The target is the STAS/SEC14 domain-containing protein of *Mycobacteroides abscessus*.

Target sequence: MIDGIAIDCGWLIELEDADYDELLAAFELVKRMLEADVRLLIDHEGHIIGEYSKYMTDMKHGKALLKKLLASCTSYVSGTPSGTCKAGLDADAFDPSDRPYIAVAQNGNGIYITHEEKHLTQARCAKVAKHCNVTIASTADIPALLTK

Starting minibinder: GSKRDAFRFLIRLLYFFPKTNISDDDYEIVFDVIINGDPAELNELYEEMQGMSPSERIAAIKERAERRNRRSQ

In silico complex, binder last:
Amino acid sequence: MIDGIAIDCGWLIELEDADYDELLAAFELVKRMLEADVRLLIDHEGHIIGEYSKYMTDMKHGKALLKKLLASCTSYVSGTPSGTCKAGLDADAFDPSDRPYIAVAQNGNGIYITHEEKHLTQARCAKVAKHCNVTIASTADIPALLTK
Amino acid sequence: GSKRDAFRFLIRLLYFFPKTNISDDDYEIVFDVIINGDPAELNELYEEMQGMSPSERIAAIKERAERRNRRSQ
């Protein structure tokens, strides 16, 4: 039932050191996104693209994945969270540089995927879900979220 | 299932292929063939490349992608 996915830049970078099962999961993610029209979520303000551009030359797997999605399966939405979401992120001292991902997930009816351990704690996931209606997920969670 | 056997094989080919031996542009071509290919097309590629070295397999995938580009123009 999700319309899009906000993909943390670190998630793309870490594909360079992924084992086979992780790389397979990333290819399956792209294939399923294209088949189900689940869109890569990018902010109109340019923060997310700016971060991707900074690290693009450091990736091979992640670069190919990103370029395919940007060419074929992307939605641009606001990178500004709702007032309620912003207040929750402020109260949790949520990392300002990562807030654009939460905002596009909120505004695009999506999820945020990352490997950042501090974002994947039960406490943080619960607060972001409560205040922003955004699920934070890791690679292992993605198959269940896409099977509808 | 068996419909994913060729898909998994092609990803394993990329996983084990030395990153320094394939350009980013060539990697993207192979990536695109794998992502866009339906099960029948991927199975044809899998069967065609039996007996090839890893480098020959990459080249075969690129050649198929280039032929499709020429025919569609």

Every structure and binding effect described here is a computational prediction, not a measurement.

## Trial 1

Lys3→Phe + Tyr15→His alters the starting binder. Lys3 has no stable contact, while Tyr15, in the first helix, lies against target Asp19, Tyr20 and Leu23. For this pair, predicted binding is much lower, so the starting design remains the incumbent.

Phe3 reaches target Lys31, and His15 keeps the tyrosine's neighbours while adding hydrogen bonds to the target backbone. Several contacts elsewhere disappear. A smaller, more polar ring may cover Leu23 less well, though either substitution could be responsible.

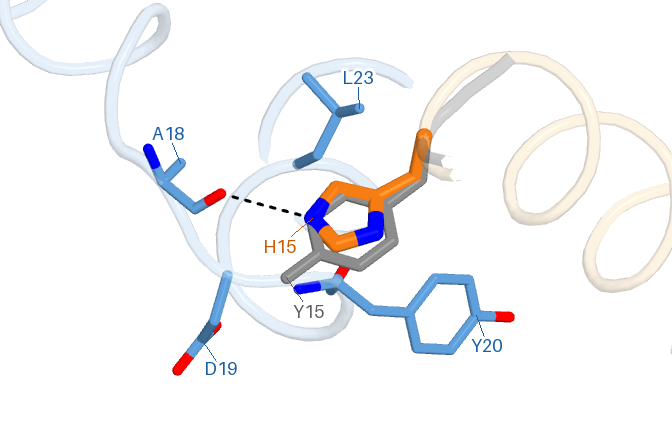
Tyr15→His beside target Ala18, Asp19, Tyr20 and Leu23, with the old side chain gray, the new one orange and target residues blue. Here and below, any dashes link polar atoms that lie close in one sampled model; the discussion ignores those that don't recur across predictions.

## Trial 2

Asp24→Tyr + Tyr27→Asp changes the binder's second helix. Asp24 forms salt bridges with target Lys60 and Lys63. Tyr27 rests on target Lys60, His61 and Ala64 and hydrogen-bonds to the histidine. Scored against the target, the variant shows a large predicted loss in affinity and is dropped.

No reliable bound structure emerges. Although the composition is unchanged, the acid and the ring probably each need their original place.

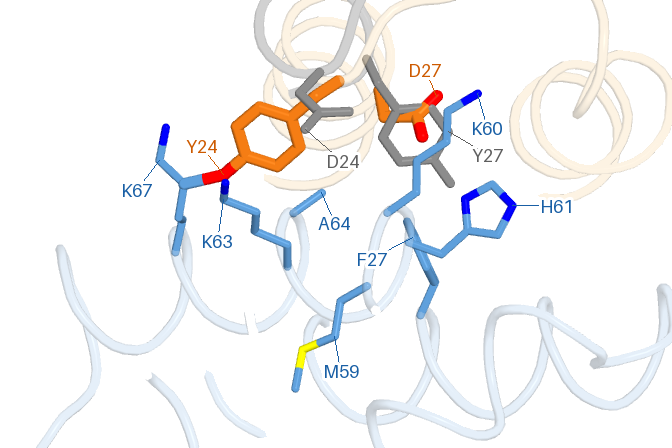
Asp24→Tyr + Tyr27→Asp with target residues including Lys60, His61, Lys63 and Ala64.

## Trial 3

In Arg12→Leu + Thr20→Ala, the binder's first-helix arginine touches target Tyr20, and its loop threonine has no lasting contact. The pair helps binding in the prediction, and the variant becomes the incumbent.

Leu12 lies against the same tyrosine, and Ala20 stays clear of the target. Leucine may suit the aromatic surface, or alanine may favor the loop's bound shape. The contacts do not tell them apart.

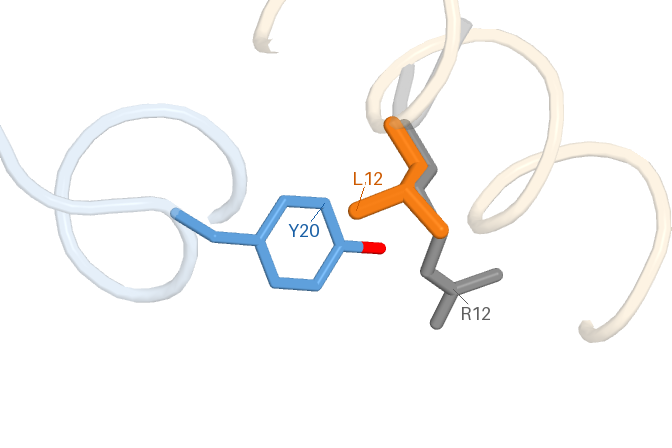
Arg12→Leu beside target Tyr20.

## Trial 4

Arg4→Leu + Asn36→Pro replaces two polar binder residues. Arg4 forms a salt bridge with target Glu28, and Asn36, late in the second helix, hydrogen-bonds to target Lys68. Computed binding is far lower, and neither substitution is kept.

Leu4 makes no consistent contact and Pro36 only grazes Lys68, although binder Arg8 takes over the bridge to Glu28. Proline lacks a backbone NH and may distort the helix, which would compound the loss of polar contacts.

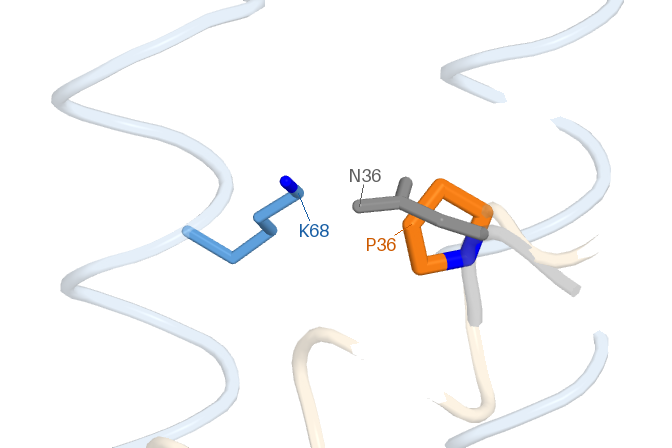
Asn36→Pro beside target Lys68.

## Trial 5

Ile11→Val + Ile35→Leu makes a conservative change in each binder helix. Ile11 sits among target Tyr20, Leu23, Leu24 and Phe27. Ile35 touches target Phe27 and Val30, and its backbone hydrogen-bonds to target Lys31. The modelled result is a large loss in affinity, so the incumbent stands.

Val11 retains all of its predecessor's neighbours. Leu35 touches Val30 and Lys31 but loses Phe27 and the hydrogen bond, making its different branching the likelier cause.

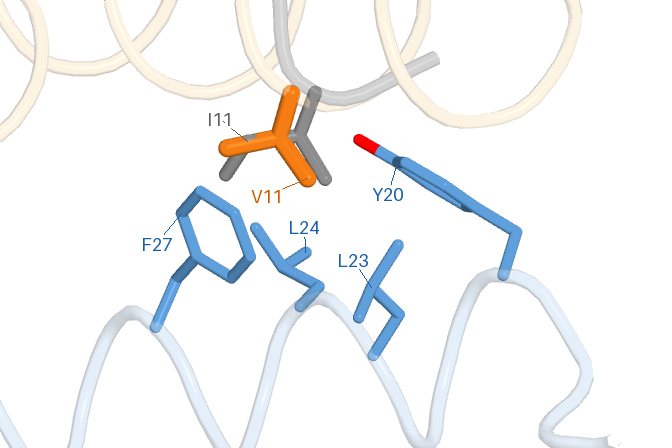
Ile11→Val among target Tyr20, Leu23, Leu24 and Phe27.

## Trial 6

With Arg8→Gln + Asp32→Phe, the binder gives up two charges. Arg8 lies on target Leu24 and shares a backbone hydrogen bond with target Tyr20, while Asp32 pairs with target Lys68. The combination is predicted to hurt binding badly and is discarded.

Gln8 preserves the arginine's contacts. Phe32 leans on Lys68 but cannot balance its charge, and binder Lys19 loses its hydrogen bond to the backbone of target Glu16. Weaker charge complementarity at either substituted position is a plausible explanation.

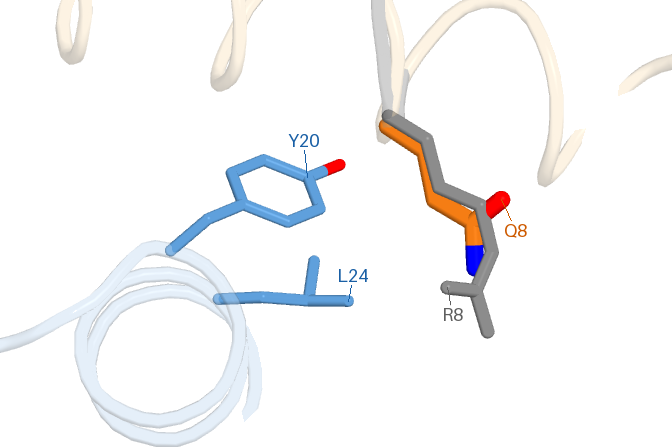
Arg8→Gln beside target Tyr20 and Leu24.

## Trial 7

Phe7→Ser + Tyr27→Asn exchanges an aromatic residue in each binder helix for a small polar one. Phe7 spans target Leu24, Phe27, Glu28 and Lys31, and Tyr27 covers target Lys60, His61 and Ala64. Expected binding is much lower, leaving the incumbent in place.

The complex cannot be modelled with confidence. Both helices probably lose too much contact surface, but the cost of each ring is unresolved.

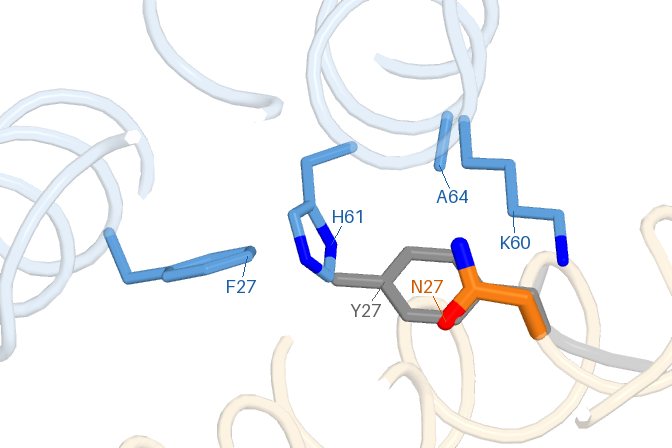
Tyr27→Asn with target Phe27, Lys60, His61 and Ala64.

## Trial 8

Ile11→Ser + Leu12→Val shortens adjacent binder side chains. Both touch target Tyr20, and Ile11 also meets target Leu23, Leu24 and Phe27. Predicted affinity falls steeply, and the variant is set aside.

Val12 still reaches Tyr20, but Ser11 touches only Phe27. Binder Ile34 also loses that ring, and the Lys19 loop sheds contacts. Serine likely leaves a hydrophobic site underfilled, and both new residues are poorer helix formers.

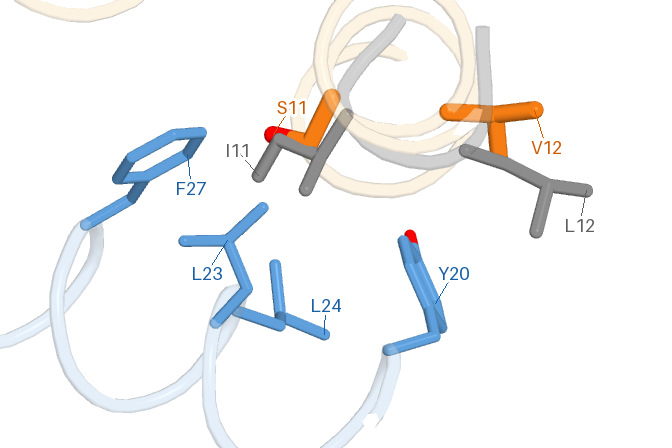
Ile11→Ser + Leu12→Val with target Tyr20, Leu23, Leu24 and Phe27.

## Trial 9

Ser23→Gln + Tyr27→Glu sits where the binder's loop enters its second helix. Ser23 only brushes target Lys60, whereas Tyr27 engages target Lys60, His61 and Ala64. This pair hurts computed binding severely and is not retained.

Again there is no trustworthy pose. Aspartate, asparagine and glutamate at binder position 27 all give this result, each with a different partner substitution. That points to a need for the tyrosine ring, even with target lysines nearby to attract an acid.

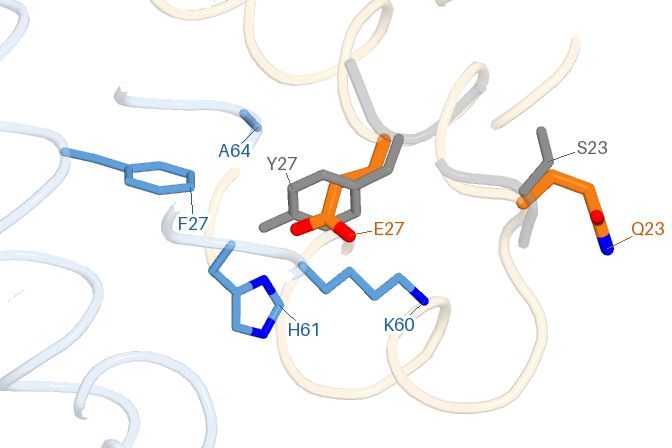
Ser23→Gln + Tyr27→Glu with target Phe27, Lys60, His61 and Ala64.

## Trial 10

Ile11→Val + Asn36→Asp trims the binder residue facing target Tyr20, Leu23, Leu24 and Phe27, and puts a charge on the one hydrogen-bonded to target Lys68. Predicted binding is higher, and both substitutions pass into a new incumbent.

Val11 keeps the same neighbours, Asp36 forms a salt bridge with Lys68, and binder Ile35 now touches that lysine too. The added charge pair is an attractive explanation, though it is not isolated. Valine is evidently acceptable here, which strengthens the suspicion of Leu35 in trial 5.

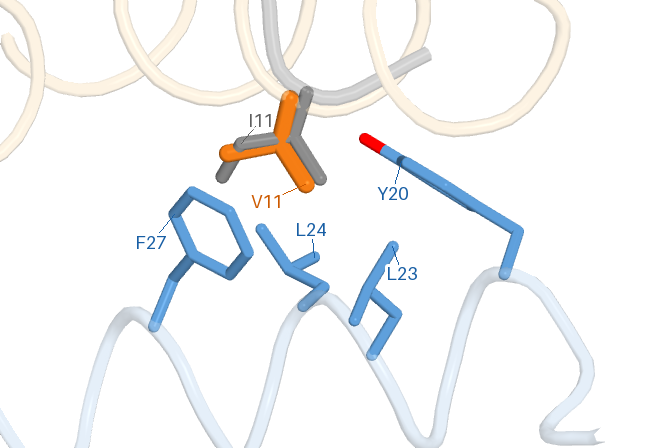
Ile11→Val with target Tyr20, Leu23, Leu24 and Phe27.

## Trial 11

Arg4→Met + Asp24→Glu concerns the binder's salt bridges from Arg4 to target Glu28 and from Asp24 to target Lys60 and Lys63. The variant shows essentially no change in computed affinity, so the incumbent stays.

Met4 has no steady partner. Glu24 bridges to Lys63 and touches Lys60, but approaches the like charge of target Asp58. Binder Lys19 keeps touching target Glu16 without its salt bridge. The Arg4 bridge appears dispensable, shifting suspicion in trial 4 toward proline.

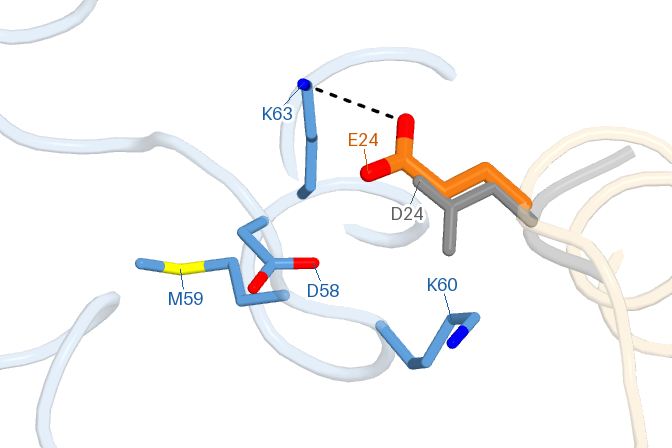
Asp24→Glu with target Asp58, Met59, Lys60 and Lys63.

## Trial 12

In Arg8→Glu + Ile35→Leu, binder Arg8 contacts target Tyr20 and Leu24. Binder Ile35 touches target Phe27, Val30 and Lys68, with a backbone hydrogen bond to target Lys31. The pair hurts modelled binding greatly and is rejected.

Glu8 keeps the old contacts, and Leu35 touches all the same residues, but the backbone bonds to Lys31 from binder positions 35 and 37 vanish. Leucine may shift the end of the helix, while the reversed charge may be repelled by target Glu28.

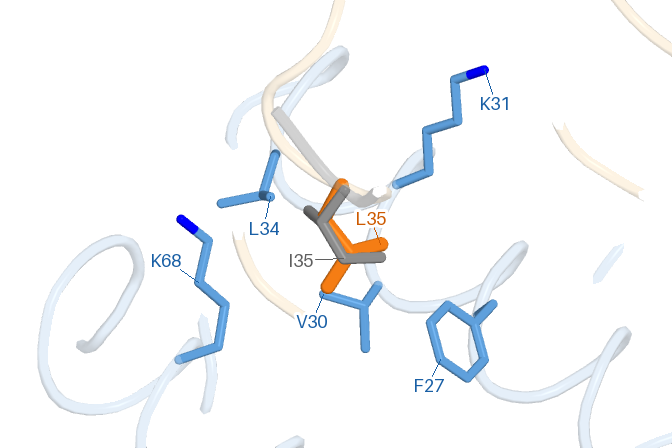
Ile35→Leu with target Phe27, Val30, Lys31, Leu34 and Lys68.

## Trial 13

Ile22→Thr + Ile35→Val involves two binder isoleucines. Ile22, in the loop, has a backbone hydrogen bond with target Lys60. Ile35 contacts target Phe27, Val30, Lys31 and Lys68. Binding is predicted to be far lower, and both isoleucines stay.

Both backbone bonds survive, but Val35 loses Phe27 and touches target Leu34 instead. Together with the leucine variants, this suggests that position 35 needs isoleucine's length as well as its branching. Thr22 could also unsettle the loop.

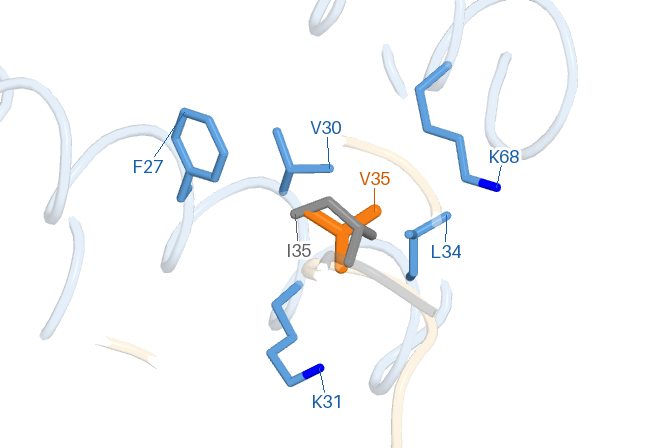
Ile35→Val with target Phe27, Val30, Lys31, Leu34 and Lys68.

## Trial 14

Leu12→Tyr + Gly37→Trp adds two large rings to the binder. Leu12 rests on target Tyr20, and Gly37, just past the second helix, makes a backbone hydrogen bond to target Lys31. Predicted affinity is about unchanged, and the incumbent is retained.

Tyr12 still meets Tyr20, while Trp37 loses the hydrogen bond and hardly reaches Lys31. Both positions seem to have room for bulk without profiting from it. Losing the Gly37 bond is therefore unlikely to explain trial 12 by itself.

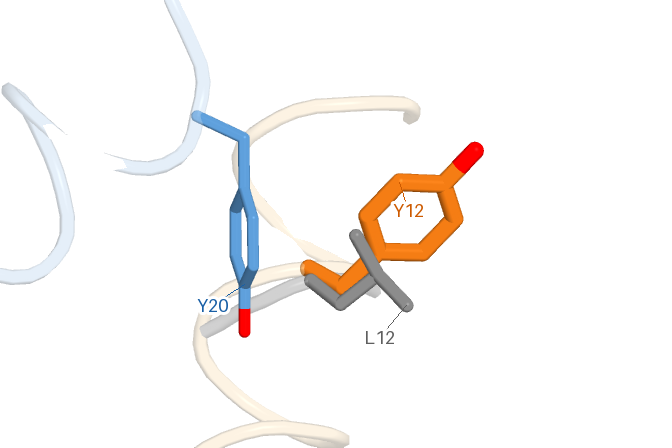
Leu12→Tyr beside target Tyr20.

## Trial 15

Arg8→Lys + Tyr15→Phe changes two first-helix binder residues. Arg8 contacts target Tyr20 and Leu24, and Tyr15 covers target Asp19, Tyr20 and Leu23. In the calculation the pair neither helps nor hurts binding appreciably, and it is not adopted.

The contacts are preserved. Compared with the glutamine and glutamate variants, this fits a preference for positive charge at position 8. At position 15, the hydrophobic ring seems to matter more than the hydroxyl.

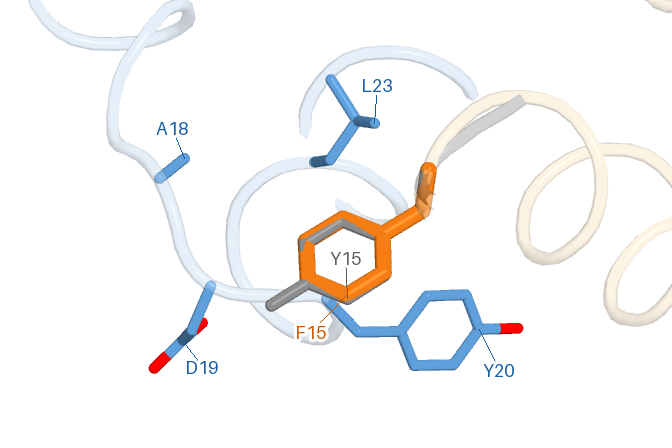
Tyr15→Phe with target Ala18, Asp19, Tyr20 and Leu23.

## Trial 16

Leu12→Arg + Glu28→Val restores the binder's original residue beside target Tyr20 and replaces a second-helix glutamate that touches target Ala64 and bridges to target Lys67. Computed binding holds roughly steady, so the incumbent remains.

Arg12 contacts Tyr20, and Val28 touches Ala64 and Lys67 without a charge pair. The bridges from binder Asp24 to target Lys63 and from binder Asp32 to target Lys68 also disappear. Valine's packing may compensate, but the contacts do not settle this. Arginine's harmless return leaves leucine's part in trial 3 uncertain.

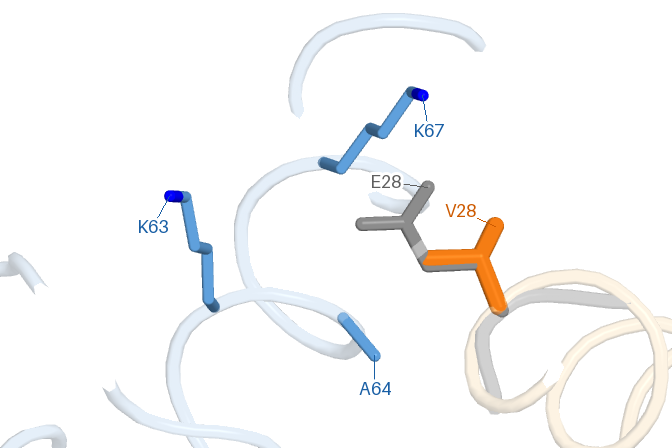
Glu28→Val with target Lys63, Ala64 and Lys67.

## What the predictions favor

The best design comes from trial 10 and carries Ile11→Val + Arg12→Leu + Thr20→Ala + Asn36→Asp. Its interface is confidently modelled, and its predicted binding is far better than the starting binder's.

Final sequence: GSKRDAFRFLVLLLYFFPKANISDDDYEIVFDVIIDGDPAELNELYEEMQGMSPSERIAAIKERAERRNRRSQ

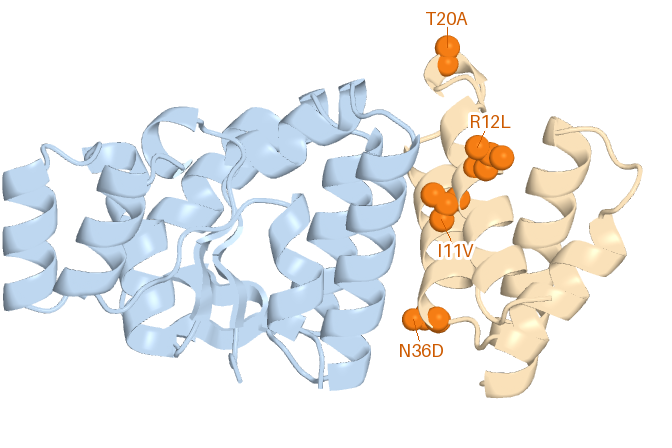
The final complex, with the target pale blue, the binder pale orange and side chains that differ from the start as orange spheres.

The predictions favor a close hydrophobic fit around target Phe27, supplied by binder Phe7, Val11, Leu14, Phe31, Ile34 and Ile35. Of these, Leu14, Phe31 and Ile34 are never varied, so their role rests on contacts alone. Binder position 11 accepts valine or isoleucine, while position 35 appears to need isoleucine. Tyrosine or phenylalanine suits position 15, over target Tyr20 and Leu23, and Tyr27 is the best-supported anchor, against target Lys60, His61 and Ala64.

Around this core, the models favor acids at binder positions 24, 32 and 36, facing target Lys60, Lys63 and Lys68, and a basic residue at position 8. Individual salt bridges can be lost at little predicted cost, and binder positions 4, 12, 28 and 37 offer the most freedom.

The predictions argue against small or polar replacements at binder positions 7, 11, 15 and 27, leucine or valine at 35, and proline at 36. All substitutions are tested in pairs, so these single-position preferences remain inferences.